Designing a minibinder for an Ap4A hydrolase

An aspartate sits between a glycine and a leucine in a loop of the target, a HIT family diadenosine tetraphosphate (Ap4A) hydrolase from Actinomycetes. The surrounding site mixes acidic side chains with leucines and a few basic residues. Nothing here has been tested at the bench: every structure and every effect on binding is a model's prediction.

The target, possibly one domain of the enzyme: MRYPKAVTSRPTPHSGCLFCRPDDPESNEVLVEGDLVYVRRDNYPAAKGHVEVVPLRHVESYFDLTPEEAAETHELVKKARRMLDEEFHPDGYTIGINEGRAAGRTVDHVHIHLIPRYTGDVADPRGGVRHVLPGTDPDRWGA

The starting binder, a helical protein of 64 residues: MQYLVKHWLRRARRAARKVGRGEELLAEFERRAKRVRSYEEALAFRRELRRFLRENGLDEAYRQ

Structure prediction before any mutation:
């Protein structure tokens, strides 16, 4: 992205945010529809069955979820996991949130990644989420 | 705000159709939804809709 941000121009609160339009089938394939939260298939999945758990409200930070939103988020992560277990039979899951641009967030609307993992999908899975940064060396943990 | 109230109304209509009761009773909520302008008003709308659903035996179907 090479254009400067225009200070005098604001989109409507939900314009340009794909997560605010769960009803739009061109933008979203919705797996589970909750009261405050929904589950969608990722448009660019890291692994088969990759989904995101997303609040309906346009909220940028995970830490600004209301208690009710947080509770339903947890319930829908569990529901999505059960559905993915039945459909894909994964061997595990990586679950994560990219909070802030420094952590790689590109859409400013909370989304929790639920990524099915399969034995052999990487040569050495030890370290898990630590691999988001270079230099993870699981052999050092052997004491 | 309109997408939130439309979302909740769609779920309510589905619940009413599944139970076979109350779809005509949602007309007032549909009219009120058109006037919701703020998130605070949307939350008030949701609280009243959820109370209505519970009072009419629709809450279980609504959550499904």
């Amino acid at each position: 992205m090479r254009y400067p941000k225009a200070v005098t121009s604001r989109p409507t609160p939900h314009s340009g945010c794909l997560f605010c339009r769960p009803d739009d089938p061109e933008s979203n394939e919705v797996l589970v529809e909750g009261d405050l939260v929904y589950v969608r298939r990722d448009n660019y999945p890291a692994a088969k069955g990759h989904v995101e758990v997303v609040p309906l409200r346009h909220v940028e930070s995970y830490f600004d979820l209301t208690p009710e939103e947080a509770a339903e988020t947890h319930e829908l992560v569990k529901k999505a996991r059960r559905m993915l277990d039945e459909e894909f039979h994964p061997d595990g899951y990586t679950i994560g949130i990219n909070e802030g641009r420094a952590a790689g967030r590109t859409v400013d609307h909370v989304h929790i990644h639920l990524i099915p993992r399969y034995t052999g999908d990487v040569a050495d899975p030890r370290g898990g989420v630590r691999h988001v940064l270079p230099g993870t060396d699981p052999d050092r943990w052997g004491a | 705000m309109q997408y939130l109230v439309k979302h909740w109304l769609r779920r309510a209509r589905r619940a009413a159709r599944k139970v076979g009761r109350g779809e005509e009773l949602l007309a007032e909520f549909e009219r009120r939804a058109k006037r919701v302008r703020s998130y605070e008003e949307a939350l008030a709308f949701r609280r009243e809709l959820r109370r209505f659903l519970r009072e009419n035996g629709l809450d279980e179907a609504y959550r499904q």

Each candidate carries one mutation in the binder and is compared with the current lead, the best design so far. The first lead is the starting binder, which the model cannot place on the target with confidence.

1. Is the binder a weaker or stronger partner with V to E at position 19, where its first helix has no established contact? Apparently neither, by prediction. Trading a small hydrophobic side chain for an acidic one leaves the placement uncertain, and the lead stays.

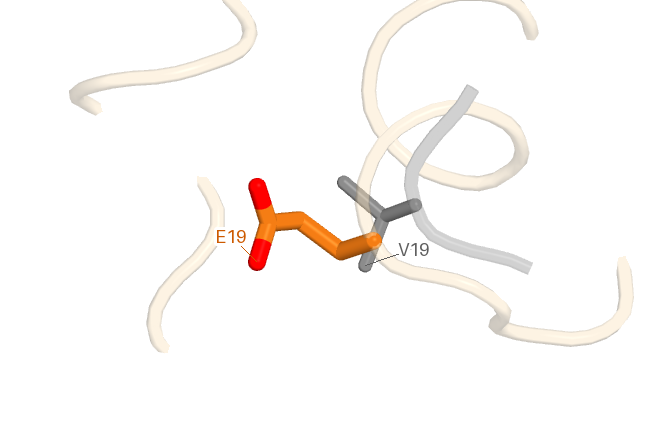
V to E at position 19, with no target residue near enough to draw; close-ups show the old side chain in gray, the new in orange and target residues in blue. These views use one predicted model apiece and draw its polar contacts as dashes; the text follows the consensus of the predictions, so the two can differ.

2. Is it true that V to A at position 5, another first-helix valine with no known partner, would leave binding unaffected? Yes, predicted binding is essentially unchanged. Removing two methyl groups does not settle how the proteins meet, and the valine remains.

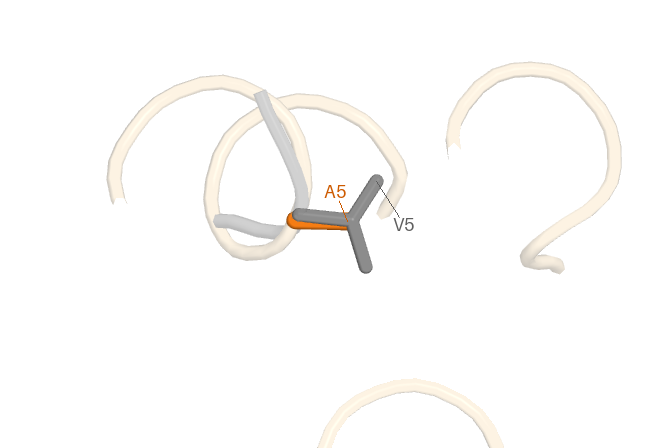
V to A at position 5, with no target residue close by.

3. Does R to H at position 46, in the third helix, damage the interface? The arginine has no reliable contacts so far. No, computed binding likely holds. Histidine is shorter and mostly uncharged, but with neither version docked convincingly, this says little about what the position needs. The lead is unchanged.

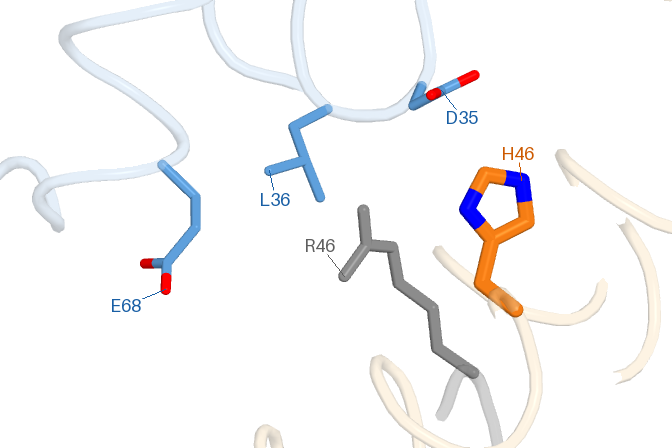
R to H at position 46, with target D35, L36 and E68.

4. Does Y to F at position 62, in the fourth helix, make a weaker or stronger partner? What the tyrosine touches is unknown at this stage. Weaker, the model suggests, so the tyrosine stays. The candidate's placement is also uncertain, but phenylalanine lacks only the hydroxyl, which hints that this group matters.

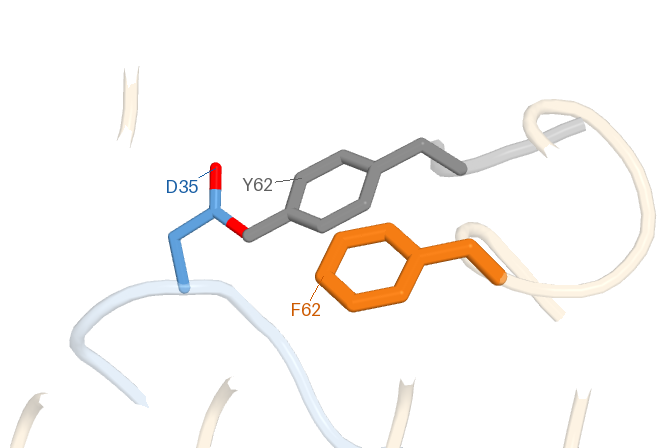
Y to F at position 62, with target D35.

5. Would Y to M at position 62, replacing that same unplaced tyrosine, leave binding unaffected? No, binding is expected to drop, and the mutation is set aside. There are still no dependable contacts to inspect. Methionine and phenylalanine both offer hydrophobic bulk without a hydrogen-bond donor, so bulk alone seems insufficient here.

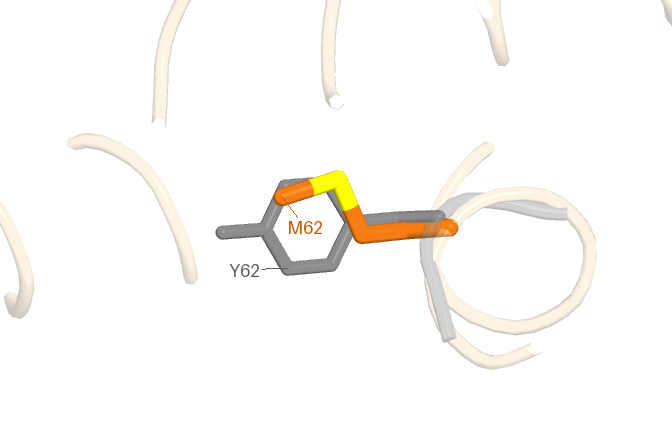
Y to M at position 62, with the old binder overlaid on the new pose and no target residue nearby.

6. Can you tell whether R to E at position 50, a third-helix arginine with no established partner, damages the interface? Yes, predicted binding likely suffers, and the arginine is kept. The docking remains unresolved, though turning a positive charge negative would plausibly be unwelcome near so many target carboxylates.

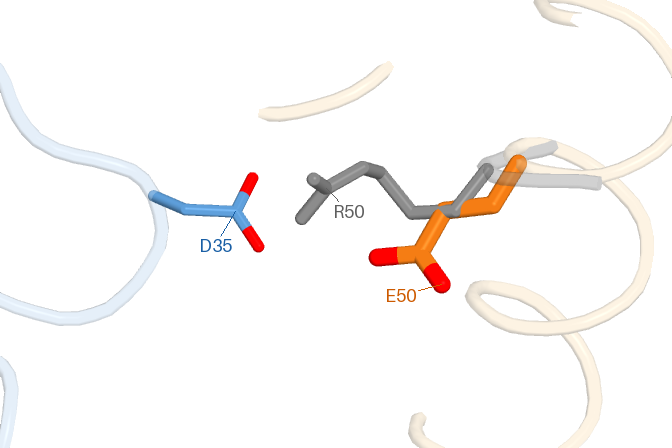
R to E at position 50, with target D35.

7. Is the candidate with R to K at position 10, in the first helix, a weaker or stronger partner? This arginine has no trustworthy contacts yet. Neither, the prediction suggests. Lysine preserves the positive charge, the placement stays uncertain, and the lead stands.

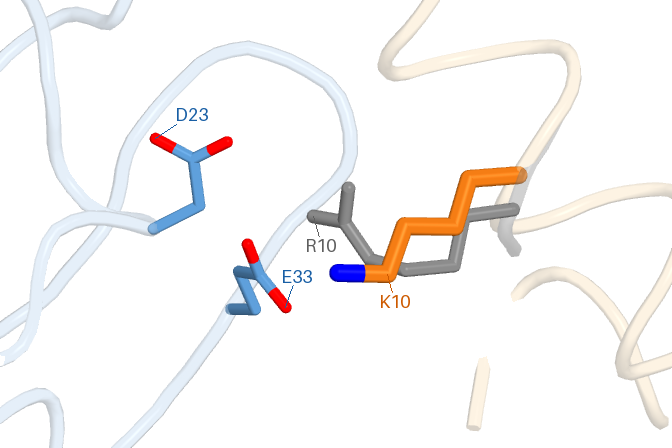
R to K at position 10, with target D23 and E33.

8. Is it true that Y to W at position 39, a third-helix tyrosine whose partners are undetermined, would leave binding unaffected? Yes, modelled binding is about the same. The larger ring brings no definite binding mode and is not adopted.

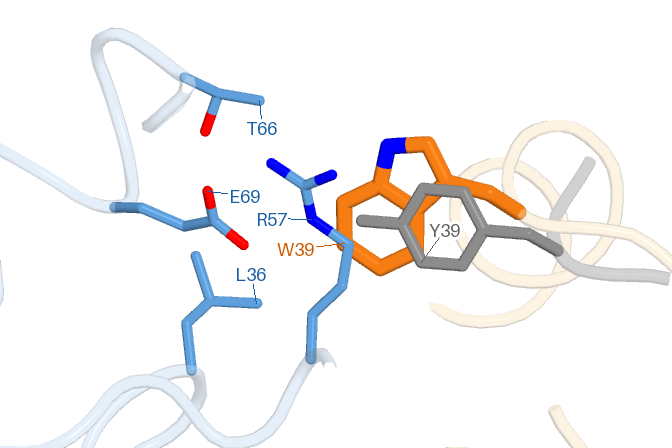
Y to W at position 39, with target L36, R57, T66 and E69.

9. Does M to S at position 1, the binder's loose N-terminal end, harm the interface? No contact can yet be assigned to the methionine. No, binding is predicted to hold. A small polar residue leaves the docking just as doubtful, so the starting binder is still the lead.

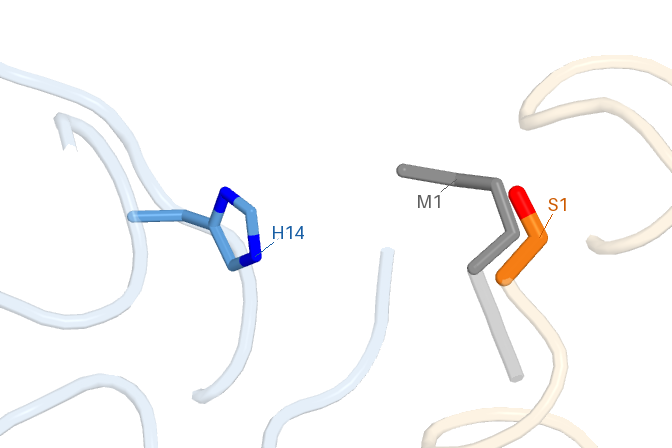
M to S at position 1, with target H14.

10. Is the binder weaker or stronger with W to M at position 8, where a first-helix tryptophan has no defined partner? Stronger, the model indicates, and this candidate becomes the current lead. The binder now takes a confident position, with its M8 resting against target D35, the loop aspartate. A slim, flexible side chain probably lets the helix settle against the loop where a rigid double ring could not.

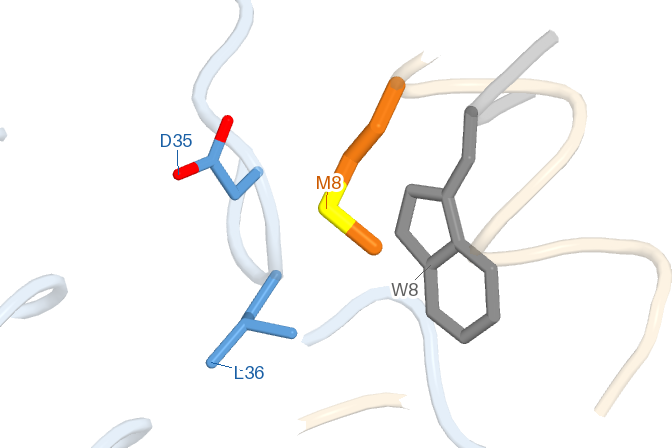
W to M at position 8, with target D35 and L36.

11. Would R to D at position 63 leave binding unaffected? This fourth-helix residue hydrogen-bonds through its backbone to target K79. No, predicted binding rises sharply, and the mutation joins M8 in the lead. Binder D63 makes the same backbone bond, so the contacts do not explain the gain. One possibility is that a negative side chain suits the neighbourhood of the lysine better than a positive one.

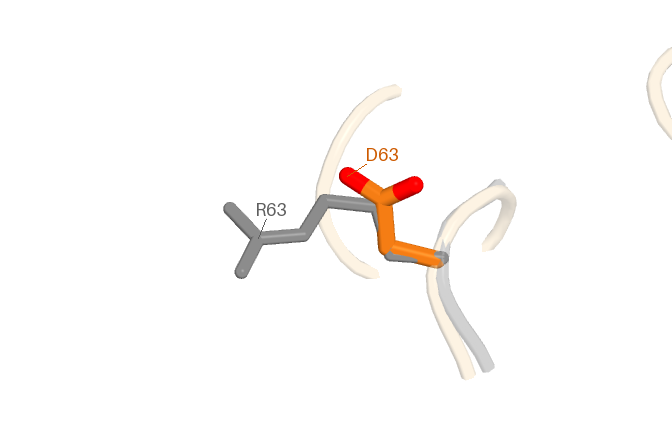
R to D at position 63, with no target residue near enough to draw.

12. Does Y to F at position 62 damage the interface of the current lead? The tyrosine now lies against target D35 and hydrogen-bonds to it. Yes, computed binding suffers badly, and the candidate is dropped. Phenylalanine only grazes D35. Binder H7 also loses its packing on D35 and binder R46 its salt bridge to target E72, although binder Y3 gains contact with target R57. The hydroxyl appears to anchor the arrangement around the aspartate, consistent with both earlier substitutions here.

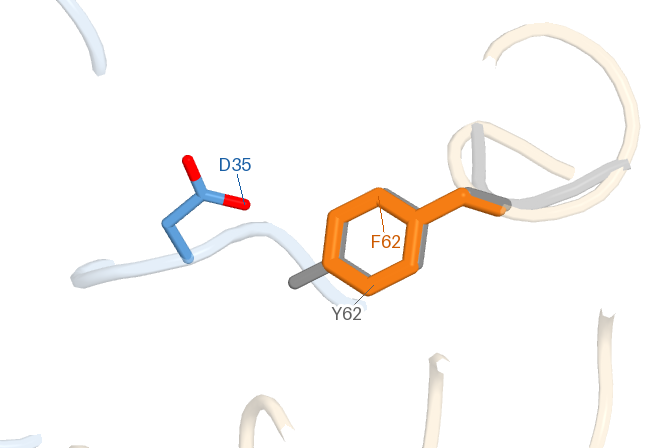
Y to F at position 62, with the old binder overlaid on the new pose and target D35 shown.

13. Does L to K at position 43 give a weaker or stronger partner? This third-helix leucine nestles against target L36 and E68. Much weaker, by prediction, so the leucine stays. Lysine still touches E68 and even forms a salt bridge with it, but contact with L36 is gone, as is the packing of binder Y39 on target E69. The new charge pair evidently cannot repay the lost hydrophobic fit.

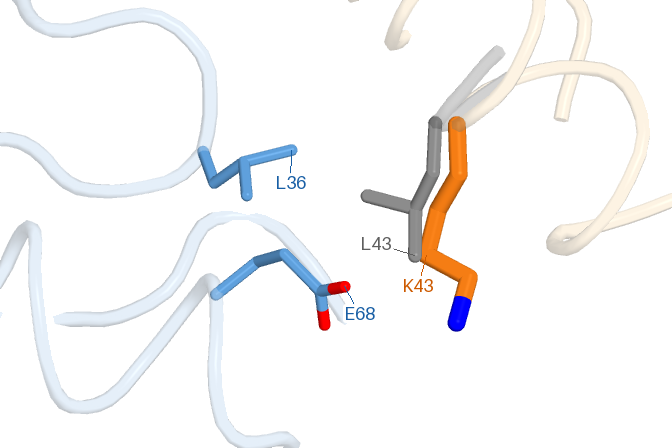
L to K at position 43, with target L36 and E68.

14. Is it true that K to N at position 6, a first-helix lysine with no persistent target contact, would leave binding unaffected? Yes, expected binding is essentially the same, and the lead stands. Asparagine finds no lasting partner either, suggesting that this charge contributes little.

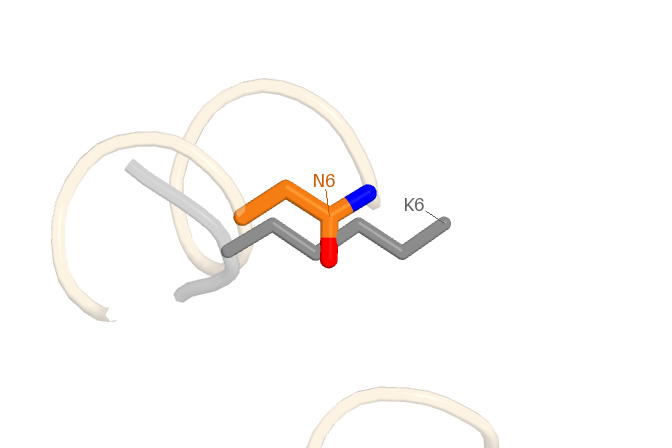
K to N at position 6, with no target residue close by.

15. Does L to Y at position 4, where the first helix leans on target L56, damage the interface? No, modelled binding likely holds. The tyrosine lies against target R57 instead, and binder R50 gains a salt bridge to target E72. Meanwhile, binder H7 loses its packing on L56, and binder Y39 its packing on target T66. The gains and losses seem to cancel, and the leucine is retained.

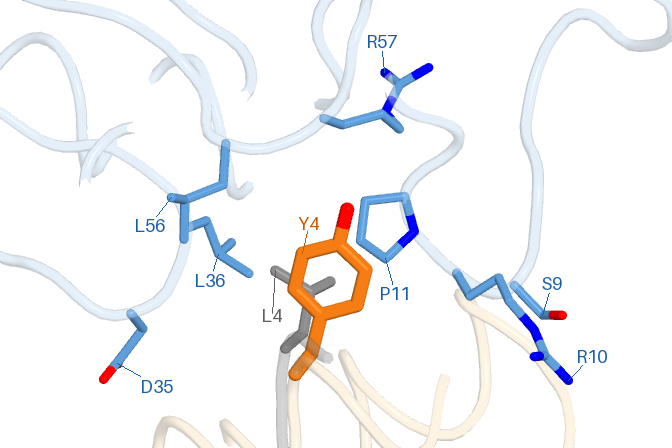
L to Y at position 4, with target residues including D35, L36, L56 and R57.

16. Is the binder a weaker or stronger partner with R to Q at position 10? In the current lead, this arginine forms a salt bridge with E33, on a strand of the target. Weaker, the prediction says, and the arginine stays. Neutral glutamine keeps no regular contact. Positive charge is probably what counts, which fits lysine's earlier lack of effect, though that comparison had no reliable docking.

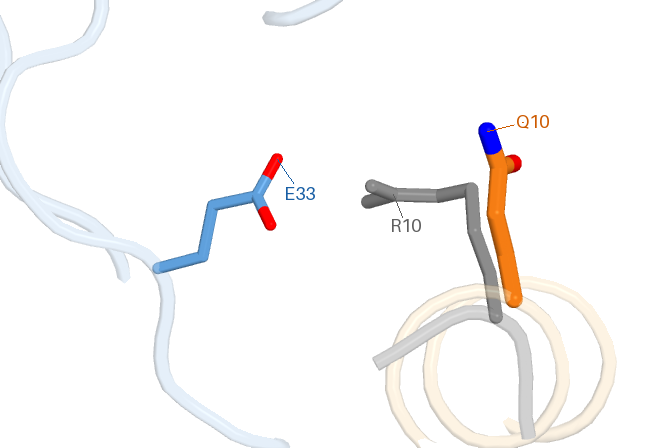
R to Q at position 10, with target E33.

17. Would V to A at position 5 leave binding unaffected in the current lead, where the valine makes no sustained target contact? No, binding is predicted to rise, and the alanine is carried forward with M8 and D63. It has no steady contact either, and binder Y39 loses a hydrogen bond to target E69, so the contacts offer no explanation. Alanine favors helices more than valine does and may steady the first helix, a benefit that perhaps could not show before the binder had a defined position.

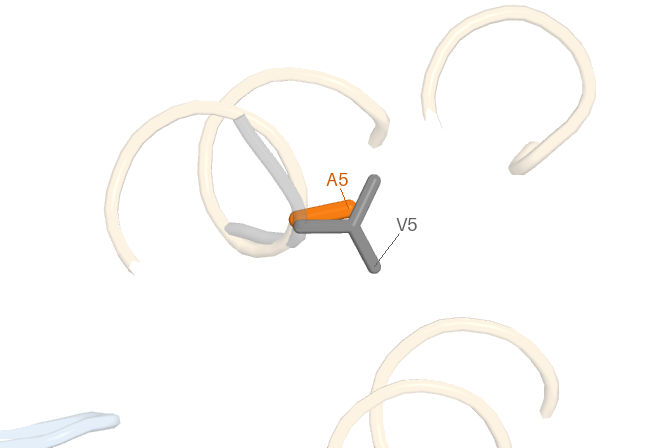
V to A at position 5, with no target residue near enough to draw.

18. Does K to N at position 6 damage the interface now that alanine sits next door? The lysine still has no regular partner on the target. No, computed binding likely holds. Asparagine again stays out of steady contact, and although binder Y3 picks up packing on target R57, the lead does not change.

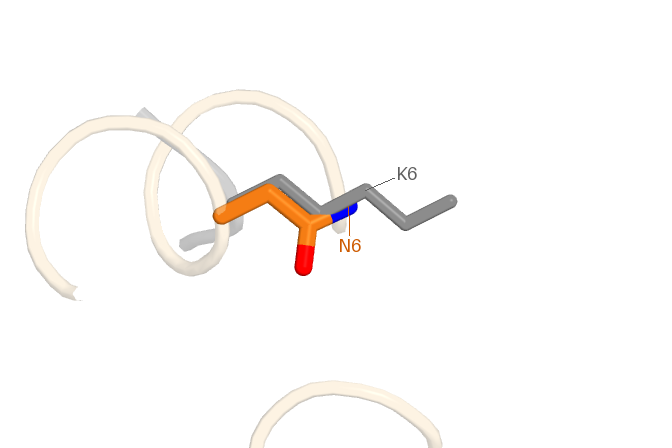
K to N at position 6, with no target residue in range.

19. Does M to F at position 8, where methionine rests on target D35, make a weaker or stronger partner? Far weaker, the model predicts, and methionine is kept. Phenylalanine touches both D35 and L36, but the neighbouring contacts shift. Binder H7 trades its packing on D35 for a hydrogen bond to that residue's backbone, binder R11 loses its bond to the backbone of target G34, and binder Y39 switches its hydrogen bond from target T66 to E69. Like tryptophan, a rigid aromatic ring probably crowds the loop.

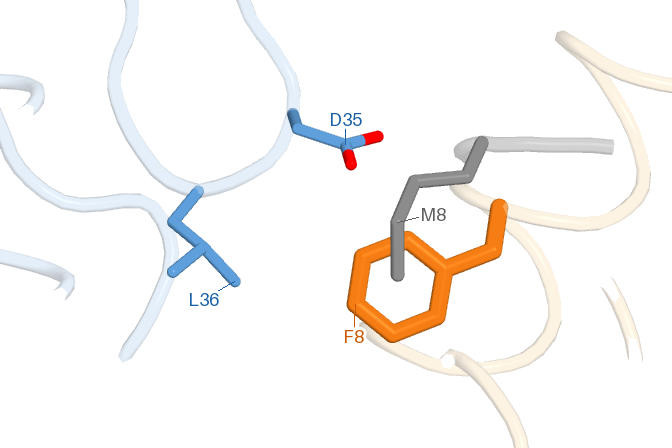
M to F at position 8, with target D35 and L36.

The best design overall is candidate 17, which combines W to M at position 8, R to D at position 63 and V to A at position 5. It has a confidently modelled interface and is predicted to bind far better than the starting binder.

Its sequence: MQYLAKHMLRRARRAARKVGRGEELLAEFERRAKRVRSYEEALAFRRELRRFLRENGLDEAYDQ

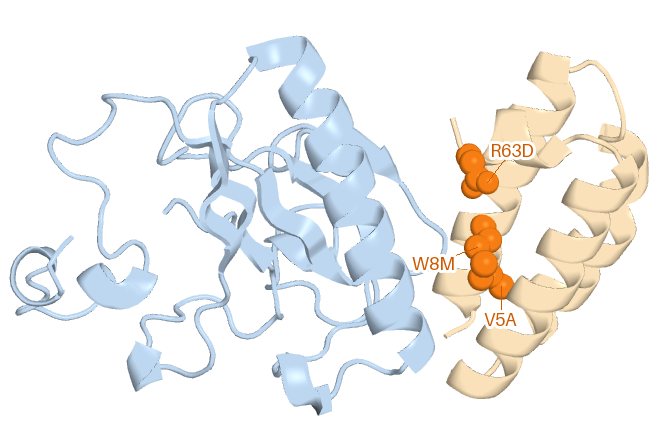
The final complex, with the target in pale blue, the binder in pale orange and the side chains that differ from the start as orange spheres.

The predictions favor a binder built around target D35. Binder R11, R46 and R50 form salt bridges with it, Y62 hydrogen-bonds to it, and H7 and M8 pack against it. Position 62 appears to need the tyrosine hydroxyl, and position 8 a flexible hydrophobic side chain. Binder H7 and R11 also hydrogen-bond to the target backbone just before D35, while R14 pairs with target E33 and R46 with target E72. Several of these roles rest on the modelled structure alone. Positive charge also seems useful at position 10, although its bridge to E33 is not among the final design's contacts.

Around this polar centre, the predictions favor leucine at position 43 against target L36 and E68. Binder Y39 covers target R57, T66 and E69, while binder M1, Y3 and L4 meet target R57, P13 and L56, respectively. Aspartate at position 63 and alanine at position 5 help for less certain reasons, and positions 4 and 6 tolerate the changes tried. The choices to avoid, on these predictions, are large aromatic rings at position 8, purely hydrophobic replacements at 62, lysine at 43, an acid at 50 and loss of the charge at 10.